The target is a RusA family crossover junction endodeoxyribonuclease from Pseudoflavonifractor phocaeensis, one of a group of enzymes that cut four-way DNA junctions.

Target sequence: MVEFTVPGIHGKDRPRMTRGGHVYTPKATEDFEAKVQWHFRRAVHGPIVPLEGPVSVTIKAYHPIPRSAPKYKQQAMLSGDLVPLTKPDADNVLKLVLDALNGLAYLDDKQVTRLRYQKRYALEPAVYVRVEEAVREA

The starting binder is a 118-residue nanobody: QVQLQESGGGLVQAGGSLRLSCAASGYTFLIRIMGWYRQAPGKEREFVAAILKSGDAEYADSVKGRFTISRDNAKNTVYLQMNSLKPEDTAVYYCAALLKTRPADQYWGQGTQVTVSS

Structure prediction before any mutation:
């Protein structure tokens, strides 16, 4: 089991083209992918040994509390009574994280048989990630 | 095919300052993140600071406000300015780089000793 938290929050964007027709990934997407890989590597002490069987992934996406929100809403956001209905979308964050961990946490993200994704508010944006062998359901 | 060379370590009194440098050579265009780890005798290696090509930086809580990481992209060199040093900062400091490879590879320097006397 490996778990870590990445400061910031960003979702996977489509690769873009230059005027010359060359495909590229936007810099913000590349930066956050690198941060995911860096934090994964920090959490693993020693050689990388990708999981080969079924994998369970848990993601908690912490969206920033808007400074402009009324204080009663900010308190409800801190308590979890209000949850984010804001971008980035869950599928885009998930795609970024799963792609970044290919060949590191697991060989291929097709191994992911269980997913938990949760949007929460926090004072500082972050993405919590947990990767482990999938256990049989009781 | 990236080599990392640290320099700037040494002996310093508590409250003093040191500046570490890490020069990268080889296929440096592959480097996404450069950073510093440290390992004290009998302890696990721990993260200190990291910086992206964009200049975005991240610090361990134990060094925030005292250490500053920076980079000179033209020289492929990252710096760690360490101020208000404490005996607890005594360690071998390692430069690390994360490369744009598939899968992403991480490279290490040989380390430089920092000793902070009380």
């Amino acid at each position: 089991m490996v778990e870590f938290t990445v400061p910031g929050i960003h979702g996977k964007d489509r690769p873009r083209m230059t005027r010359g027709g060359h495909v590229y990934t936007p810099k913000a997407t590349e930066d956050f992918e690198a941060k995911v890989q860096w934090h994964f590597r920090r959490a693993v002490h020693g050689p990388i040994v990708p999981l080969e069987g079924p994998v369970s992934v848990t993601i908690k996406a912490y969206h920033p509390i808007p400074r402009s929100a009324p204080k009663y809403k900010q308190q409800a956001m801190l308590s979890g009574d209000l949850v984010p209905l804001t971008k980035p979308d869950a599928d885009n964050v998930l795609k970024l994280v799963l792609d970044a961990l290919n060949g590191l946490a697991y060989l291929d993200d097709k191994q992911v048989t269980r997913l938990r994704y949760q949007k929460r508010y926090a004072l500082e944006p972050a993405v919590y990630v947990r990767v482990e062998e999938a256990v049989r359901e009781a | 095919q990236v080599q990392l060379q640290e320099s700037g370590g040494g002996l310093v009194q508590a409250g003093g300052s040191l500046r570490l440098s890490c020069a990268a050579s080889g296929y440096t265009f592959l480097i996404r993140i450069m950073g510093w780890y440290r390992q004290a005798p009998g302890k696990e290696r721990e993260f200190v600071a990291a910086i992206l090509k964009s200049g975005d930086a991240e610090y361990a809580d134990s060094v925030k406000g005292r250490f500053t990481i920076s980079r000179d992209n033209a020289k492929n060199t990252v710096y760690l300015q360490m101020n208000s040093l404490k005996p607890e900062d005594t360690a071998v400091y390692y430069c690390a780089a994360l490369l744009k490879t598939r899968p992403a590879d991480q490279y290490w320097g040989q380390g430089t000793q920092v000793t902070v006397s009380s």

The site centers on a helical stretch of the target from Lys27 to Arg42, where Ala34 and Trp38 lie among charged and polar neighbors. The target's Pro7, on a strand, and its Asn102 to Leu104 loop sit nearby. Residues are numbered sequentially along each chain, without an antibody numbering scheme. Every structure and outcome here is a computational prediction, with nothing measured at the bench. Each variant puts one mutation into the working design, the best so far, and is compared with it.

What happens when the binder's glycine 35 goes to tyrosine? This CDR1 residue only grazes the target's Trp38. The variant ranks far lower, and the model cannot place it on the target with confidence. There is probably no room for an aromatic ring among the binder residues already gathered around Trp38.

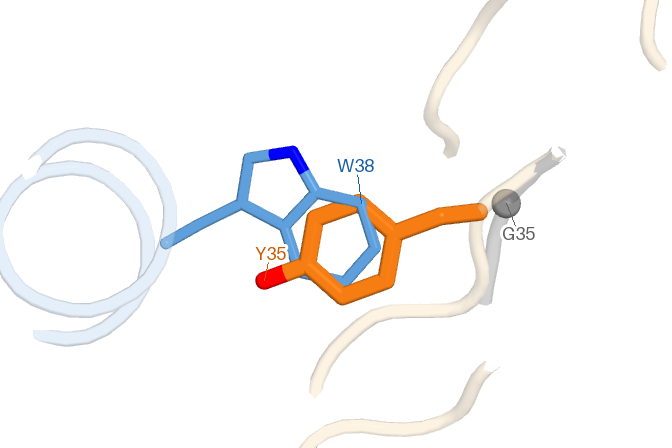
Glycine 35 to tyrosine, laid onto the earlier pose near Trp38, with the old side chain gray, the new one orange and target residues blue. Here and below, any dashes link polar atoms that lie close in one sampled model; the text counts only contacts that most of the models share.

How does proline 103 to isoleucine fare? In CDR3, Pro103 rests against the target's Gly103 and Leu104. The mutation is predicted to weaken binding. Isoleucine loses Gly103 and just brushes Leu104, which suggests that proline's compact ring, or the bend it imposes, matters more than hydrophobicity alone.

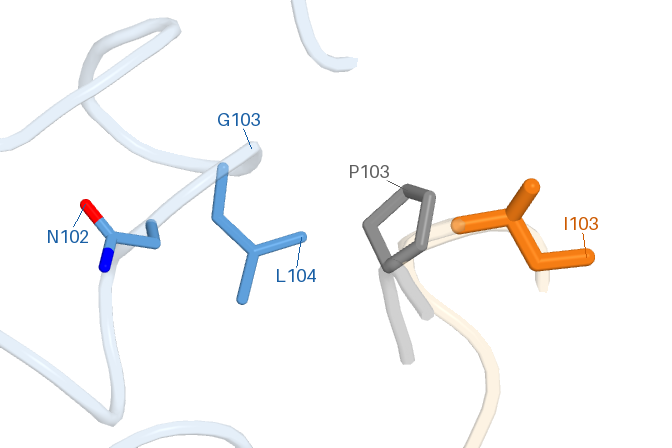
Proline 103 to isoleucine, beside the target's Asn102, Gly103 and Leu104.

What about reversing a charge in CDR2, with glutamate 58 to arginine? Glu58 lies against the target's Pro7 and His39, hydrogen-bonds to His39 and forms a salt bridge with Arg42. This variant is much less likely to bind, by the model. No reliable pose emerges, plausibly because a positive charge now faces Arg42 where an attractive pair used to be.

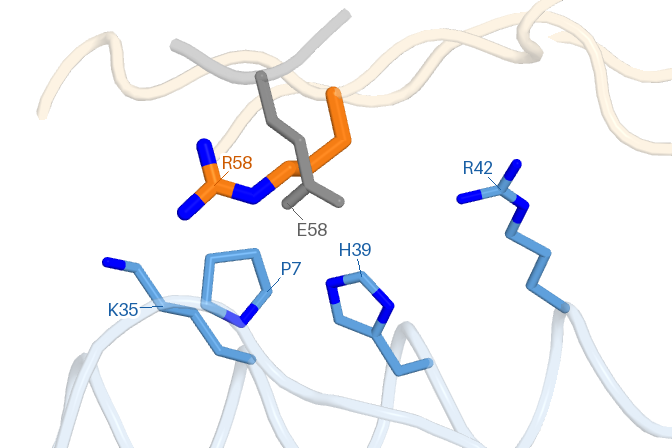
Glutamate 58 to arginine, with the target's Pro7, Lys35, His39 and Arg42.

What does lysine 100 to serine do? This CDR3 lysine forms a salt bridge with the target's Glu30. The change is predicted to be neutral, so Lys100 stays. Serine makes no lasting contact. Elsewhere, the binder's Ala104 picks up the target's Gln37 and Arg41, while the binder's Arg102 comes near the like-charged Lys12. Either the bridge is worth little or these shifts offset its loss.

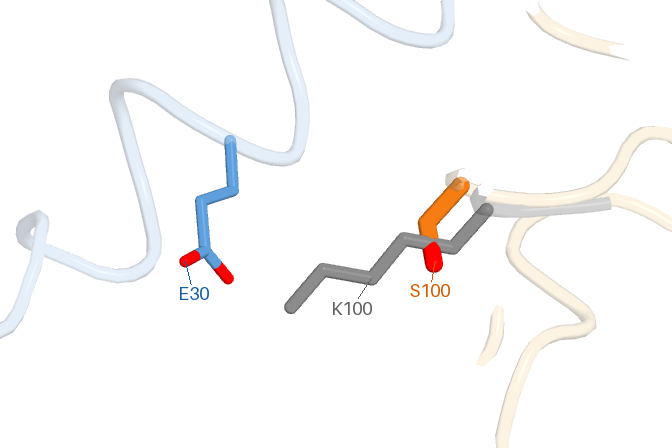
Lysine 100 to serine, next to the target's Glu30.

How does the model treat serine 54 to leucine? Ser54, in CDR2, makes only glancing contact with the target's Asp31. The variant badly underperforms in silico and has no dependable pose. A branched, nonpolar side chain is probably ill suited to this charged patch.

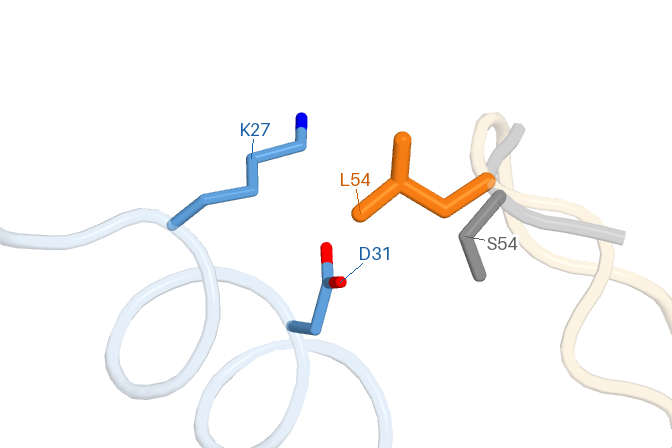
Serine 54 to leucine, near the target's Lys27 and Asp31.

What comes of arginine 32 to threonine? In CDR1, Arg32 leans on the target's Ala34 and hydrogen-bonds to Gln37. The variant ranks higher and becomes the working design. Threonine keeps the Ala34 contact without the hydrogen bond, and the binder's Ala104 now meets Gln37 and hydrogen-bonds through its backbone to Arg41. A shorter side chain may let CDR3 settle closer, though the same Ala104 contacts appeared with Ser100 and brought no net gain.

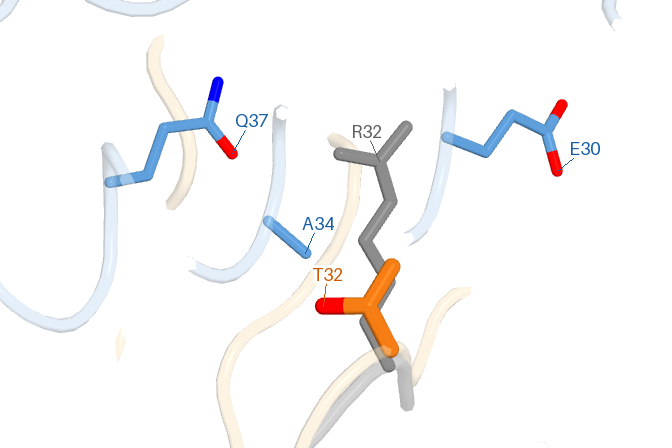
Arginine 32 to threonine, with the target's Glu30, Ala34 and Gln37.

With Thr32 in place, what does serine 54 to histidine bring? The serine still only skims the target's Asp31. The mutation is predicted to be deleterious. Yet histidine lies against the target's Lys27 and Asp31 and hydrogen-bonds to Glu30, and the binder's Glu58 gains a salt bridge to Lys35. The contacts do not explain the drop.

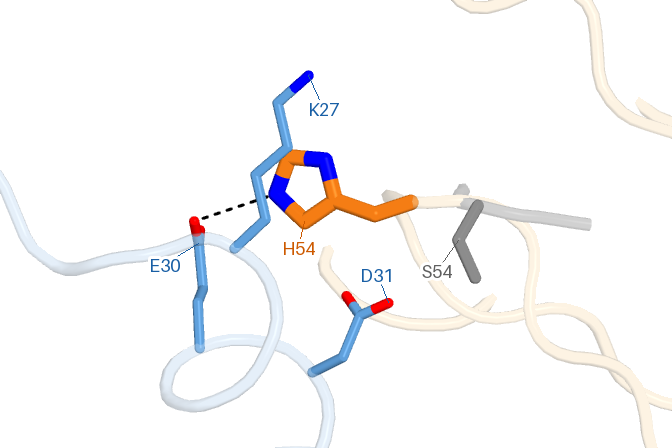
Serine 54 to histidine, among the target's Lys27, Glu30 and Asp31.

What about swapping isomers, leucine 52 to isoleucine? This CDR2 leucine sits against the target's Asp31 and Lys35. The variant ranks far lower. Isoleucine keeps Asp31 but loses Lys35. Although the binder's Gln106 gains a hydrogen bond to Arg41, its Leu98 leaves Ala34 and Gln37, and its Pro103 leaves Gly103. Isoleucine's particular shape seems to shift how the whole nanobody sits.

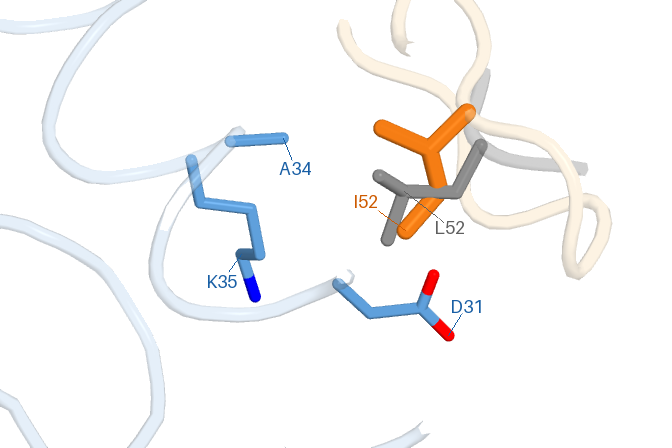
Leucine 52 to isoleucine, with the target's Asp31, Ala34 and Lys35.

How does lysine 53 to aspartate play out? Lys53, in CDR2, has no consistent partner on the target. The ranking stays about level, and the lysine is kept. Aspartate forms a salt bridge with the target's Lys27 but also sits close to Asp31, so attraction and repulsion may cancel.

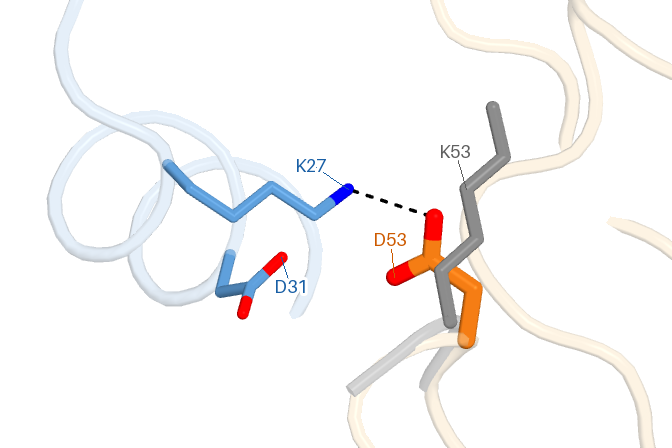
Lysine 53 to aspartate, near the target's Lys27 and Asp31.

What follows from leucine 98 to lysine? From CDR3, Leu98 nestles against the target's Ala34, Gln37 and Trp38. The mutation is predicted to weaken binding sharply. Lysine still touches Gln37 and Trp38 and hydrogen-bonds to Gln37, but it loses Ala34. The binder's Pro103 also lets go of Gly103, and its Ala104 of Gln37 and Arg41. A charge in this largely nonpolar spot probably unseats the loop.

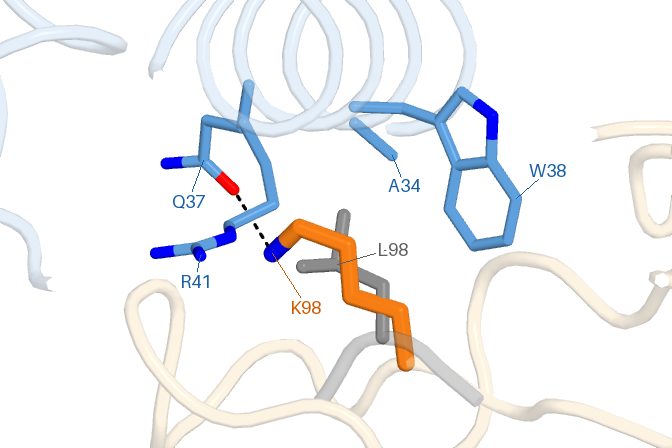
Leucine 98 to lysine, with the target's Ala34, Gln37, Trp38 and Arg41.

And proline 103 to glutamate? The binder's proline still lies on the target's Gly103 and Leu104. The model finds this variant far less likely to bind and gives it no trustworthy pose. Glutamate likely removes the loop's constraint while bringing a charge to a nonpolar contact.

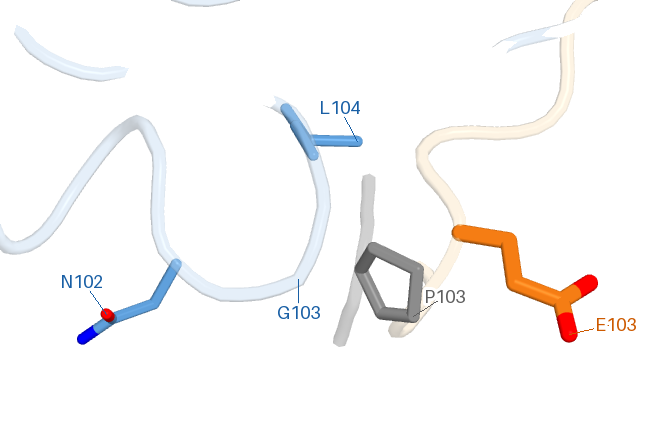
Proline 103 to glutamate, beside the target's Asn102, Gly103 and Leu104.

What about proline 103 to tyrosine, which offers an aromatic ring to the same target residues, Gly103 and Leu104? It underperforms in silico by a wide margin, again without a settled pose. Aliphatic, acidic and aromatic replacements all rank lower, pointing to proline's own geometry as the useful feature.

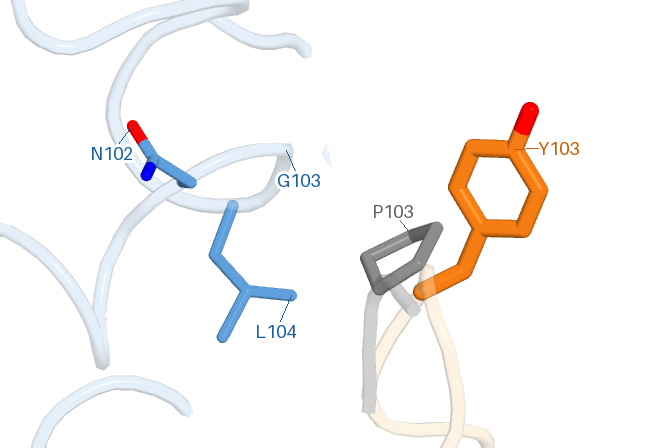
Proline 103 to tyrosine, laid onto the earlier pose by the target's Asn102, Gly103 and Leu104.

Where does leucine 52 to valine lead? The leucine's partners are the target's Asp31 and Lys35. The mutation is predicted to strengthen binding, and it joins Thr32 in the working design. Valine keeps both contacts. Beside it, the binder's Lys53 gains a salt bridge to Glu30, and Ser54 hydrogen-bonds to Asp31 through its backbone and side chain. Valine and isoleucine branch at the same carbon, so valine's smaller size is the likely advantage, letting CDR2 approach the helix.

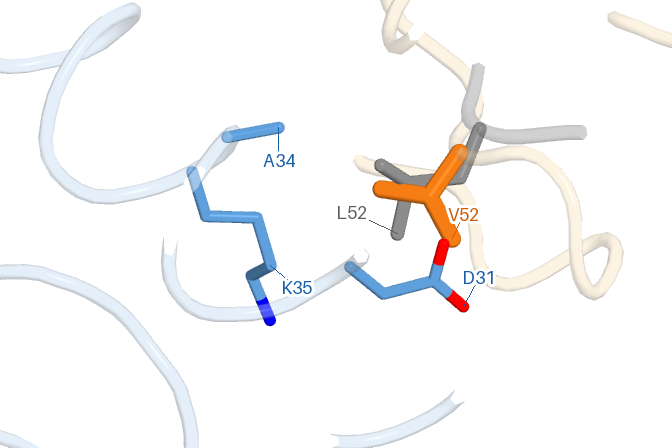
Leucine 52 to valine, with the target's Asp31, Ala34 and Lys35.

In this new setting, what does lysine 53 to arginine do? Lys53 now has its bridge to the target's Glu30 and a backbone hydrogen bond to Asp31. The swap is predicted to be neutral and is not carried forward. Arginine keeps the bridge, but the backbone bond goes, as does the binder's Lys100 bridge to Glu30. The two positive side chains may compete for one partner.

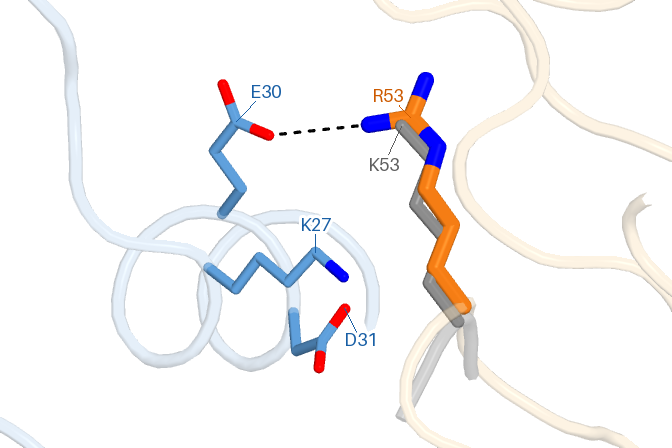
Lysine 53 to arginine, near the target's Lys27, Glu30 and Asp31.

How does serine 54 to histidine fare alongside Val52? The serine now hydrogen-bonds to the target's Asp31 through both backbone and side chain. This time the variant ranks about the same, and Ser54 remains. Histidine touches Lys27 and Asp31 and keeps a hydrogen bond to Asp31, perhaps a fair trade. A mutation's effect can evidently depend on its neighbors.

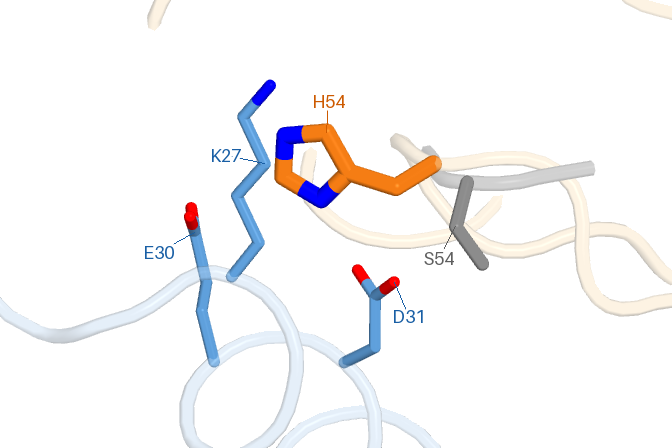
Serine 54 to histidine in the Val52 design, with the target's Lys27, Glu30 and Asp31.

What is the effect of aspartate 56 to glutamine? Asp56, in CDR2, forms a salt bridge with the target's Lys35. The variant ranks lower, so the aspartate stays. Glutamine still hydrogen-bonds to Lys35, but a neutral amide probably cannot replace the pull of opposite charges.

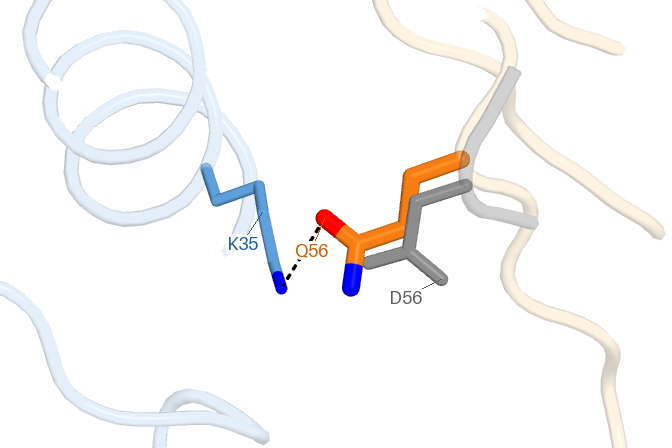
Aspartate 56 to glutamine, facing the target's Lys35.

The best design overall carries two mutations, arginine 32 to threonine and leucine 52 to valine. It ranks far higher than the start, and its interface is predicted with confidence.

Its sequence is: QVQLQESGGGLVQAGGSLRLSCAASGYTFLITIMGWYRQAPGKEREFVAAIVKSGDAEYADSVKGRFTISRDNAKNTVYLQMNSLKPEDTAVYYCAALLKTRPADQYWGQGTQVTVSS

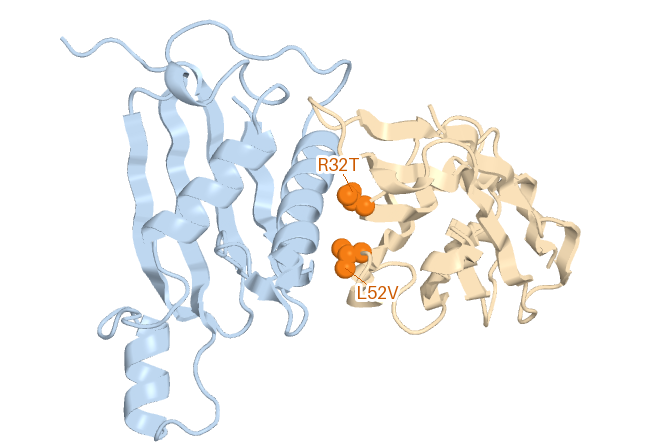
The final complex, with the target pale blue, the binder pale orange and the side chains that differ from the start as orange spheres.

So what does this target want? The predictions favor a close, mostly nonpolar fit around its Trp38, supplied by the binder's Ile33, Tyr37, Phe47, Ala50, Ala96 and Leu98. Of these, only Leu98 is varied here, and a charge there is costly, as is a bulky ring at nearby Gly35. In CDR3 they favor proline at 103 against the target's loop, with Ala104 and Gln106 resting by the target's Arg41.

Along the helix, the model prefers the binder's compact Thr32 and Val52, and acidic side chains at 56 and 58 to meet the target's Lys35 and Arg42. Binder position 54 does best with a polar residue facing the target's Asp31, and serine suffices. Positions 53 and 100 appear more forgiving, despite their salt bridges to the target's Glu30. The changes to avoid in the binder are tyrosine at 35, isoleucine at 52, leucine at 54, loss or reversal of charge at 56 or 58, lysine at 98 and replacement of Pro103.